The target is a Plasmid maintenance toxin/Cell growth inhibitor from Glomeromycetes, possibly a single domain of that protein.

Target sequence: MNKLSSRLKKGSWSLSKAPVLRSSILFPNGFPQKGEIYQINFSPSRGKEIKEIHPGLVVSNNIQNEYGHYVIVAPITSTLKRERLFELIISPSFKNGLEKRSKILLNQIRSIDKRRLAKYLGQVEPEVMFEVRKKIDLVLD

Starting antibody Fv, numbered sequentially along each chain (H: for heavy, L: for light, no prefix for the target): VH: QVQLQESGPGLVAPSQSLSITCTVSGFSLAYRGVNWVRQPPGKGLEWLGMINPGGRTYYNSALKSRLSISKDNSKSQVFLKMNSLHTDDTARYYCARDSNSGMHYWGQGTTVTVSS VL: DIVLTQSPASLSASVGETVTITCRASGNAYGFVAWYQQKQGKSPQLLVYYADSLADGVPSRFSGSGSGTQYSLKINSLQPDDFGSYYCQHQTWPETFGGGTKLEIK

Binding has not been measured; every structure and effect described here is a computational prediction.

## Candidate 1

Is L:T92L a neutral change as far as predicted binding goes?

Result: No, it is strongly detrimental.

In the starting design, L:Thr92 of CDR-L3 rests against target Ala118. With leucine there, the antibody no longer has a reliable modelled placement. Leucine is longer and lacks threonine's hydroxyl, so either crowding or lost polarity may be responsible. The starting sequence remains the working design.

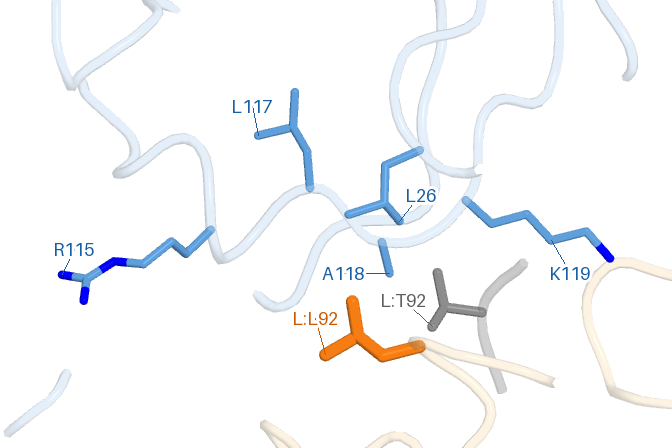
L:T92L near target Leu26, Ala118 and Lys119, with the old side chain in gray, the new one in orange and target residues in blue. Throughout, dashed lines are the polar contacts of just the one model drawn; the text follows the consensus of the predictions, so the two can differ.

## Candidate 2

How is the computed thermodynamic favourability of binding affected by L:G31S?

Result: It is essentially unaffected.

L:Gly31 in CDR-L1 only grazes target Asn41, Lys51 and Ile53, and serine likewise brushes Asn41 and Ile53. There seems to be room for a side chain, but serine finds no firm partner. Glycine stays.

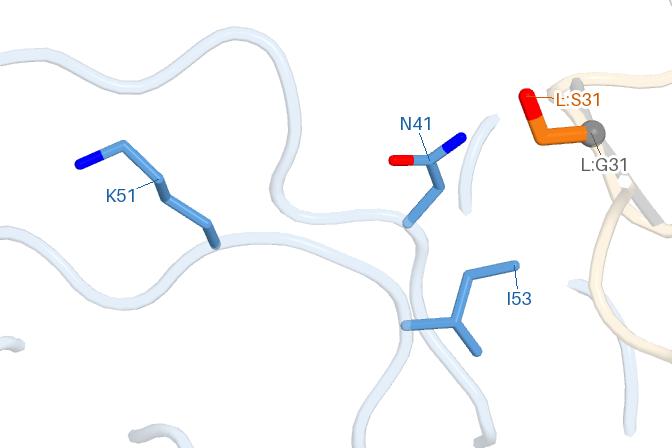
L:G31S beside target Asn41, Lys51 and Ile53.

## Candidate 3

Is the H:R32Q variant predicted to lose affinity for the target?

Result: Yes, a great deal of it.

H:Arg32 in CDR-H1 lies against target Glu99 and forms a salt bridge with it. Glutamine is shorter and uncharged, and the variant's position on the target becomes uncertain. Arginine's reach, its charge or both may matter here, and it is kept.

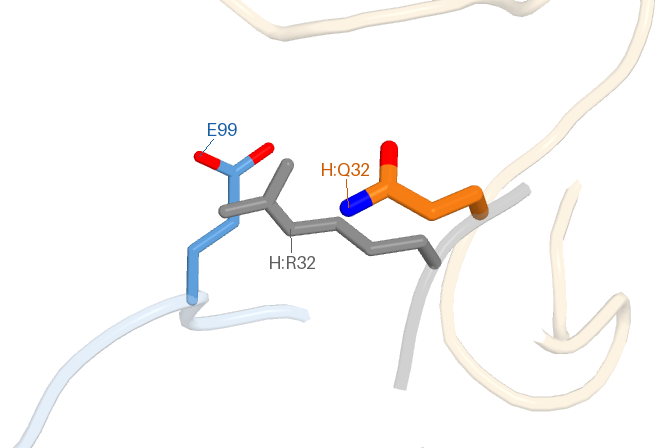
H:R32Q with target Glu99.

## Candidate 4

Does modelled binding get worse or better with L:Y30P and L:T92L together?

Result: Much worse, most likely.

L:Tyr30 in CDR-L1 leans on target Arg115 and Arg116, while its backbone hydrogen-bonds to Asn41. Proline removes the aromatic ring and restricts the backbone, and no dependable complex emerges. However, L:T92L beside Ala118 is just as damaging alone, so this pair says little about proline. Both changes are dropped.

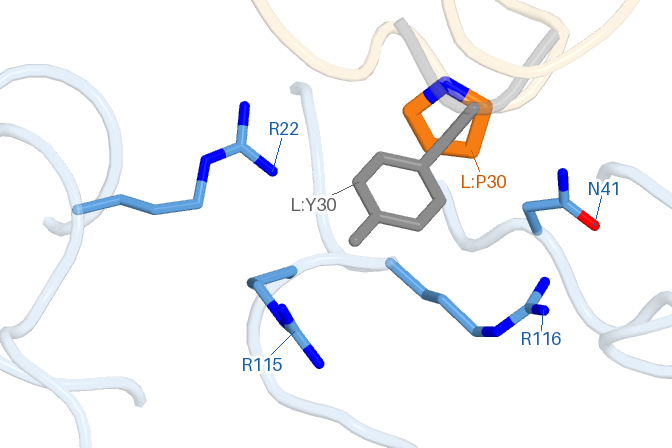
L:Y30P, laid onto the earlier design's pose, near target Asn41, Arg115 and Arg116.

## Candidate 5

Are L:Y30I and L:F32N together expected to disrupt association with the target?

Result: Yes, severely.

L:Phe32 covers a patch formed by target Gln39, Ile40, Asn41, Ile53 and Ala118, and L:Tyr30 meets Arg115 and Arg116. Without these two CDR-L1 rings, the binding arrangement is unresolved. Isoleucine and asparagine probably cannot supply the same broad surfaces, though the blame cannot be divided between them. The working design is unchanged.

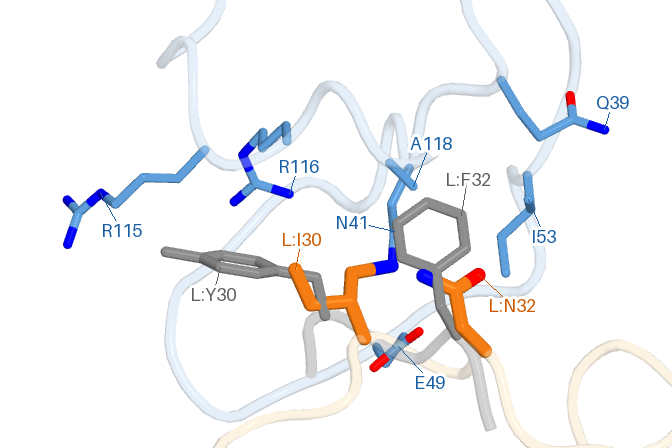
L:Y30I and L:F32N near target Gln39, Asn41, Ile53, Arg115, Arg116 and Ala118.

## Candidate 6

Is the combination of H:Y58V and L:F32M neutral for predicted binding?

Result: No, it is highly detrimental.

H:Tyr58 in CDR-H2 contacts target Ile25, and L:Phe32 occupies the patch around Ile40 and Ile53. Both replacements are hydrophobic, yet the variant cannot be placed with confidence. This suggests that size or shape matters at one or both sites. Neither change is retained.

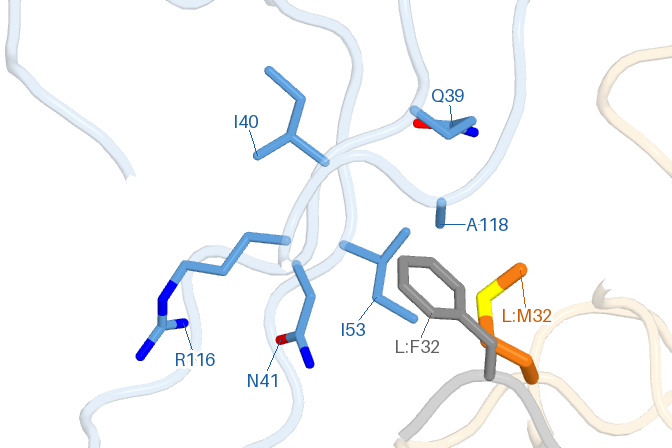
L:F32M among target Gln39, Ile40, Asn41, Ile53 and Ala118.

## Candidate 7

What does L:Y50V do to the computed favourability of binding?

Result: It goes down sharply.

L:Tyr50 in CDR-L2 hydrogen-bonds to target Gln39 and lies against Ile53. Valine has no group for that bond and is probably too short to cover Ile53. The modelled complex becomes unreliable, and tyrosine stays.

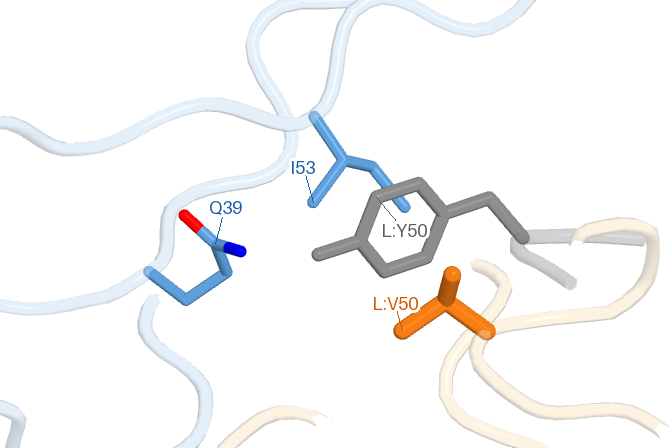
L:Y50V with target Gln39 and Ile53.

## Candidate 8

Does the H:G54Q variant lose predicted affinity?

Result: No, it gains affinity.

H:Gly54 in CDR-H2 has no lasting contact with the target. Glutamine reaches across and hydrogen-bonds to the backbone of target Phe94, which plausibly explains the gain. Meanwhile, the salt bridge between H:Arg32 and Glu99 disappears, so that bridge may not be the whole reason arginine matters in candidate 3. H:G54Q enters the working design.

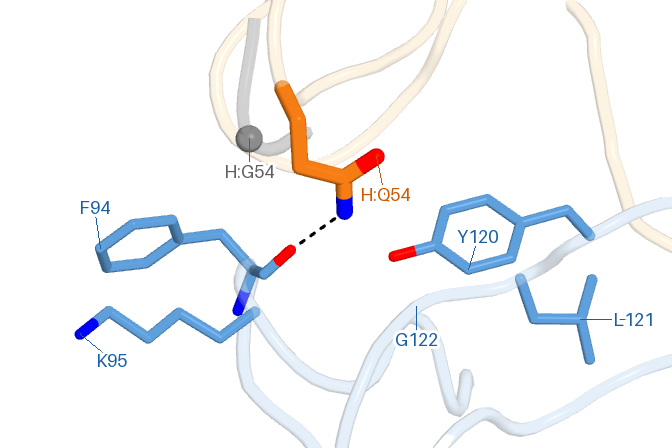
H:G54Q near target Phe94, Lys95 and Leu121.

## Candidate 9

Is binding expected to get worse or better with L:Y50R?

Result: Far worse, most likely.

Arginine is long and can donate hydrogen bonds, so it might seem able to take over from L:Tyr50 at target Gln39. Yet no convincing arrangement is found. A flexible, charged side chain is probably a poor substitute for a ring against hydrophobic Ile53. The change is discarded.

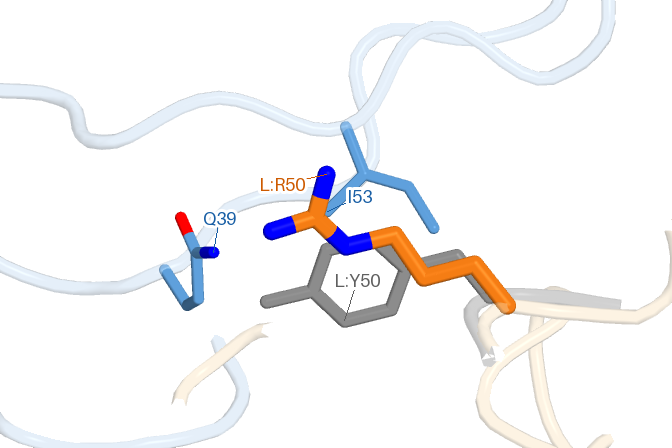
L:Y50R beside target Gln39 and Ile53.

## Candidate 10

Do L:G31Y and L:D52Y together disrupt the modelled association?

Result: No, association is about the same.

L:Gly31 skims target Asn41 and Ile53, and L:Asp52 in CDR-L2 skims Ile50. As tyrosines, the first meets Ser43 and the second meets Lys48 and Lys51. Elsewhere, H:Ala30 settles against Phe94. The added contacts bring no clear benefit, perhaps because they involve exposed polar side chains. The pair is not carried forward.

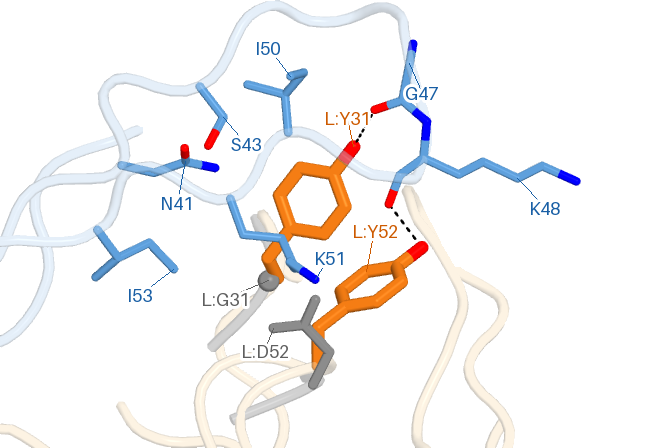
L:G31Y and L:D52Y near target Ser43, Lys48, Ile50 and Lys51.

## Candidate 11

Is L:Y50M a neutral change for computed binding?

Result: No, it is very detrimental.

Methionine could offer hydrophobic contact to target Ile53, but it lacks tyrosine's ring and the hydroxyl that bonds to Gln39. The antibody's placement is again in doubt. Taken with valine and arginine, this points to a need for an aromatic side chain. L:Tyr50 remains.

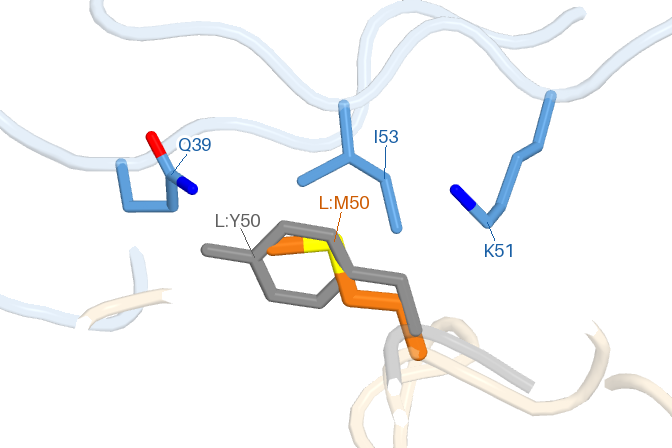
L:Y50M near target Gln39, Lys51 and Ile53.

## Candidate 12

How is the predicted favourability of binding affected by L:T92L, now that the working design carries H:Gln54?

Result: It falls steeply.

L:Thr92 now only brushes target Leu26, Ala118 and Lys119, but leucine still leaves the complex poorly defined. Such light contacts do not explain so large a loss; threonine may instead support the shape of CDR-L3. It is kept.

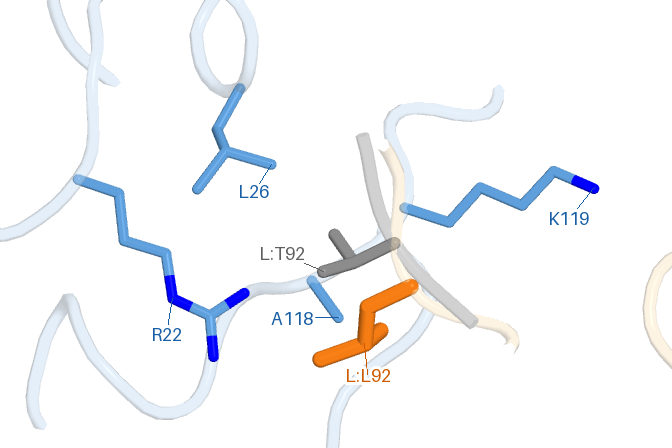
L:T92L with target Leu26, Ala118 and Lys119.

## Candidate 13

Is the L:W93N variant expected to lose affinity for the target?

Result: No, it is expected to gain affinity.

L:Trp93 in CDR-L3 presses against target Lys119 and Tyr120. The smaller asparagine only lightly touches these residues, Ile25 and Leu26. Elsewhere, the backbone of H:Ser99 gains a hydrogen bond to Lys119. Removing bulk may let the neighbouring loops sit better, since the direct contacts alone do not account for the improvement. L:W93N joins the working design.

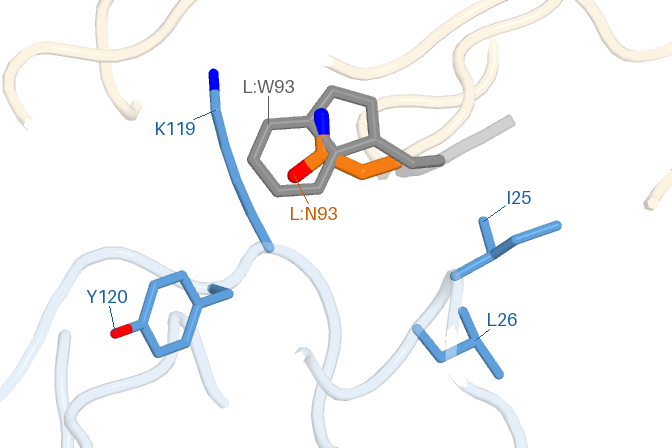
L:W93N near target Ile25, Leu26, Lys119 and Tyr120.

## Candidate 14

Does predicted binding get worse or better with H:N100F?

Result: Most likely neither.

H:Asn100 in CDR-H3 sits against target Gln39, Glu99 and Leu121, with its backbone hydrogen-bonded to Glu99. Phenylalanine preserves all of this and also reaches Pro55 and Leu98, but the bond from H:Ser99 to Lys119 is lost. The gain and the loss may cancel. Asparagine stays in the working design.

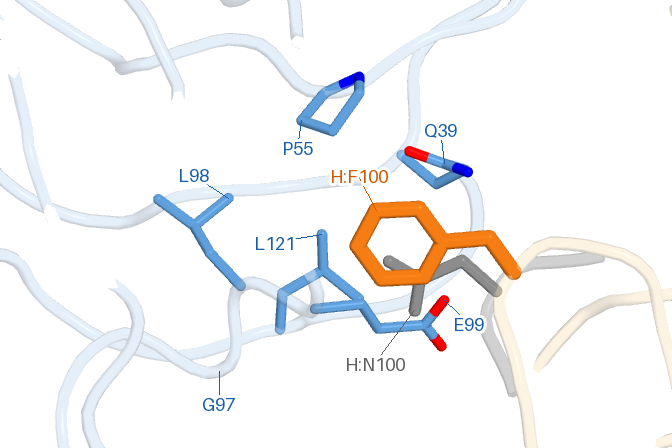
H:N100F among target Gln39, Pro55, Leu98, Glu99 and Leu121.

## Candidate 15

Are H:N100Q and L:Y50W together predicted to disrupt association?

Result: No, they are predicted to promote it.

H:Gln100 keeps asparagine's contacts with target Gln39, Glu99 and Leu121. Its backbone now hydrogen-bonds to Gln39 as well as Glu99, and its longer side chain bonds to the backbone of Glu99. L:Trp50 gives up tyrosine's hydrogen bond to Gln39 but still covers Ile53. In addition, H:Tyr58 gains contact with Leu26 and bonds to its backbone.

Neither change can be credited alone, although the result fits the idea that position 50 of the light chain needs a ring more than a hydroxyl. Both are carried forward.

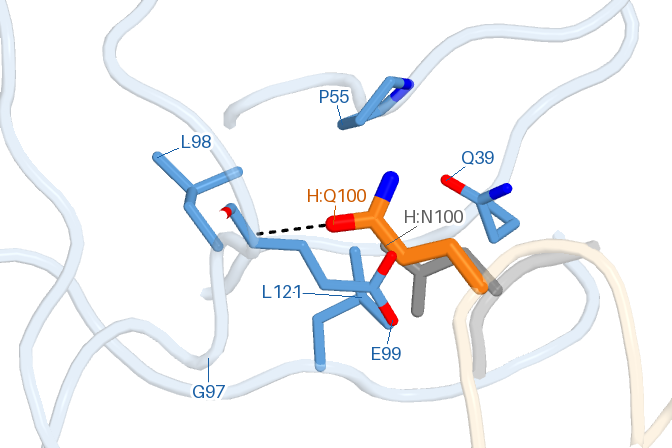
H:N100Q among target Gln39, Leu98, Glu99 and Leu121.

## Candidate 16

Is the pairing of L:F32E and L:W50Y neutral as far as modelled binding goes?

Result: No, it is strongly detrimental.

Where L:Phe32 sits firmly against target Ile40, Asn41, Ile53 and Ala118, glutamate makes only glancing contact. L:Tyr50 restores the hydrogen bond to Gln39 and still meets Ile53, and L:Tyr30 gains contact with Asn41. However, H:Gln100 loses its bond to the Glu99 backbone, and L:Asn93 loses one that it makes to the Tyr120 backbone in the working design.

Since earlier designs accommodate L:Tyr50, the likelier cause is a charge replacing a ring on a partly hydrophobic patch, though the two changes are not separated here. Neither is adopted.

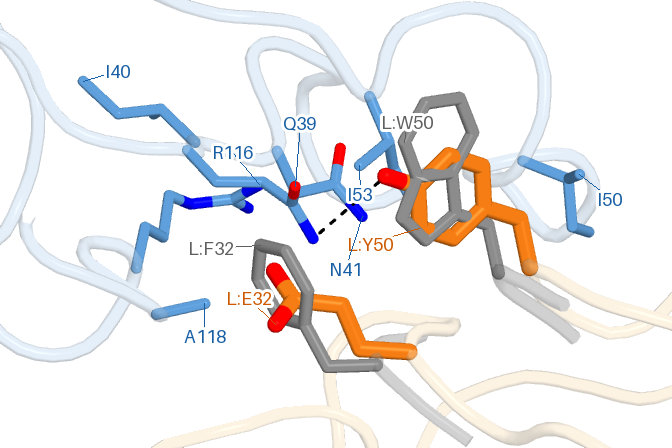
L:F32E and L:W50Y near target Gln39, Ile40, Asn41, Ile53 and Ala118.

## Candidate 17

How does H:D98V affect the computed thermodynamic favourability of binding?

Result: It goes down a long way.

H:Asp98 in CDR-H3 forms a salt bridge with target Lys119. Valine cannot pair with that charge, and the variant has no trustworthy position on the target. L:Glu95 also pairs with Lys119 in the working design, but apparently cannot compensate. Aspartate is retained.

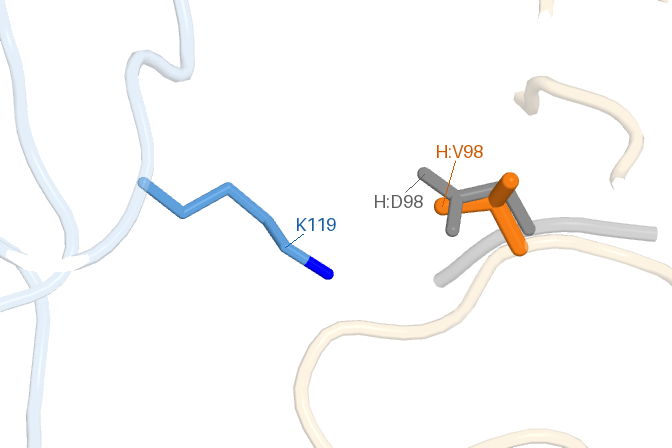
H:D98V with target Lys119.

## The resulting design

The best design is candidate 15, which carries H:G54Q, H:N100Q, L:Y50W and L:W93N. Its predicted binding is far better than that of the starting antibody, and its interface is modelled with confidence.

Final sequence: VH: QVQLQESGPGLVAPSQSLSITCTVSGFSLAYRGVNWVRQPPGKGLEWLGMINPQGRTYYNSALKSRLSISKDNSKSQVFLKMNSLHTDDTARYYCARDSQSGMHYWGQGTTVTVSS VL: DIVLTQSPASLSASVGETVTITCRASGNAYGFVAWYQQKQGKSPQLLVYWADSLADGVPSRFSGSGSGTQYSLKINSLQPDDFGSYYCQHQTNPETFGGGTKLEIK

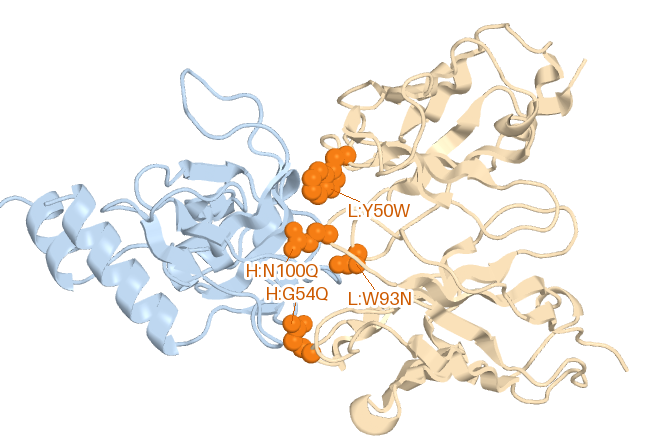
The whole final complex, with the target in pale blue, the binder in pale orange and the side chains that differ from the start as orange spheres.

## What this target wants from a binder

The predictions favor aromatic rings over the target surface around Gln39, Ile40 and Ile53, supplied by L:Phe32 and by tryptophan or tyrosine at L:50. Valine, methionine and arginine at L:50 all fare badly. So does every variant lacking L:Phe32, L:Tyr30 (against Arg115 and Arg116) or H:Tyr58 (against Ile25 and Leu26), although these residues are only changed in combination.

They also favor complementary charges: H:Asp98 at target Lys119, accompanied by the untested L:Glu95, and H:Arg32 against Glu99, even without a persistent salt bridge. Valine at H:98 and glutamine at H:32 are best avoided.

Polar amides appear well suited to the target's accessible backbone. In the final model, H:Gln54 bonds to the backbone of Phe94, Lys95 and Leu121, H:Gln100 to that of Glu99, and L:Asn93 to that of Tyr120.

Extra bulk is not favored for its own sake. Tyrosines at L:31 and L:52 and phenylalanine at H:100 add contact without a predicted gain. In CDR-L3, the predictions prefer the smaller polar option at both positions tested: threonine over leucine at L:92, and asparagine over tryptophan at L:93.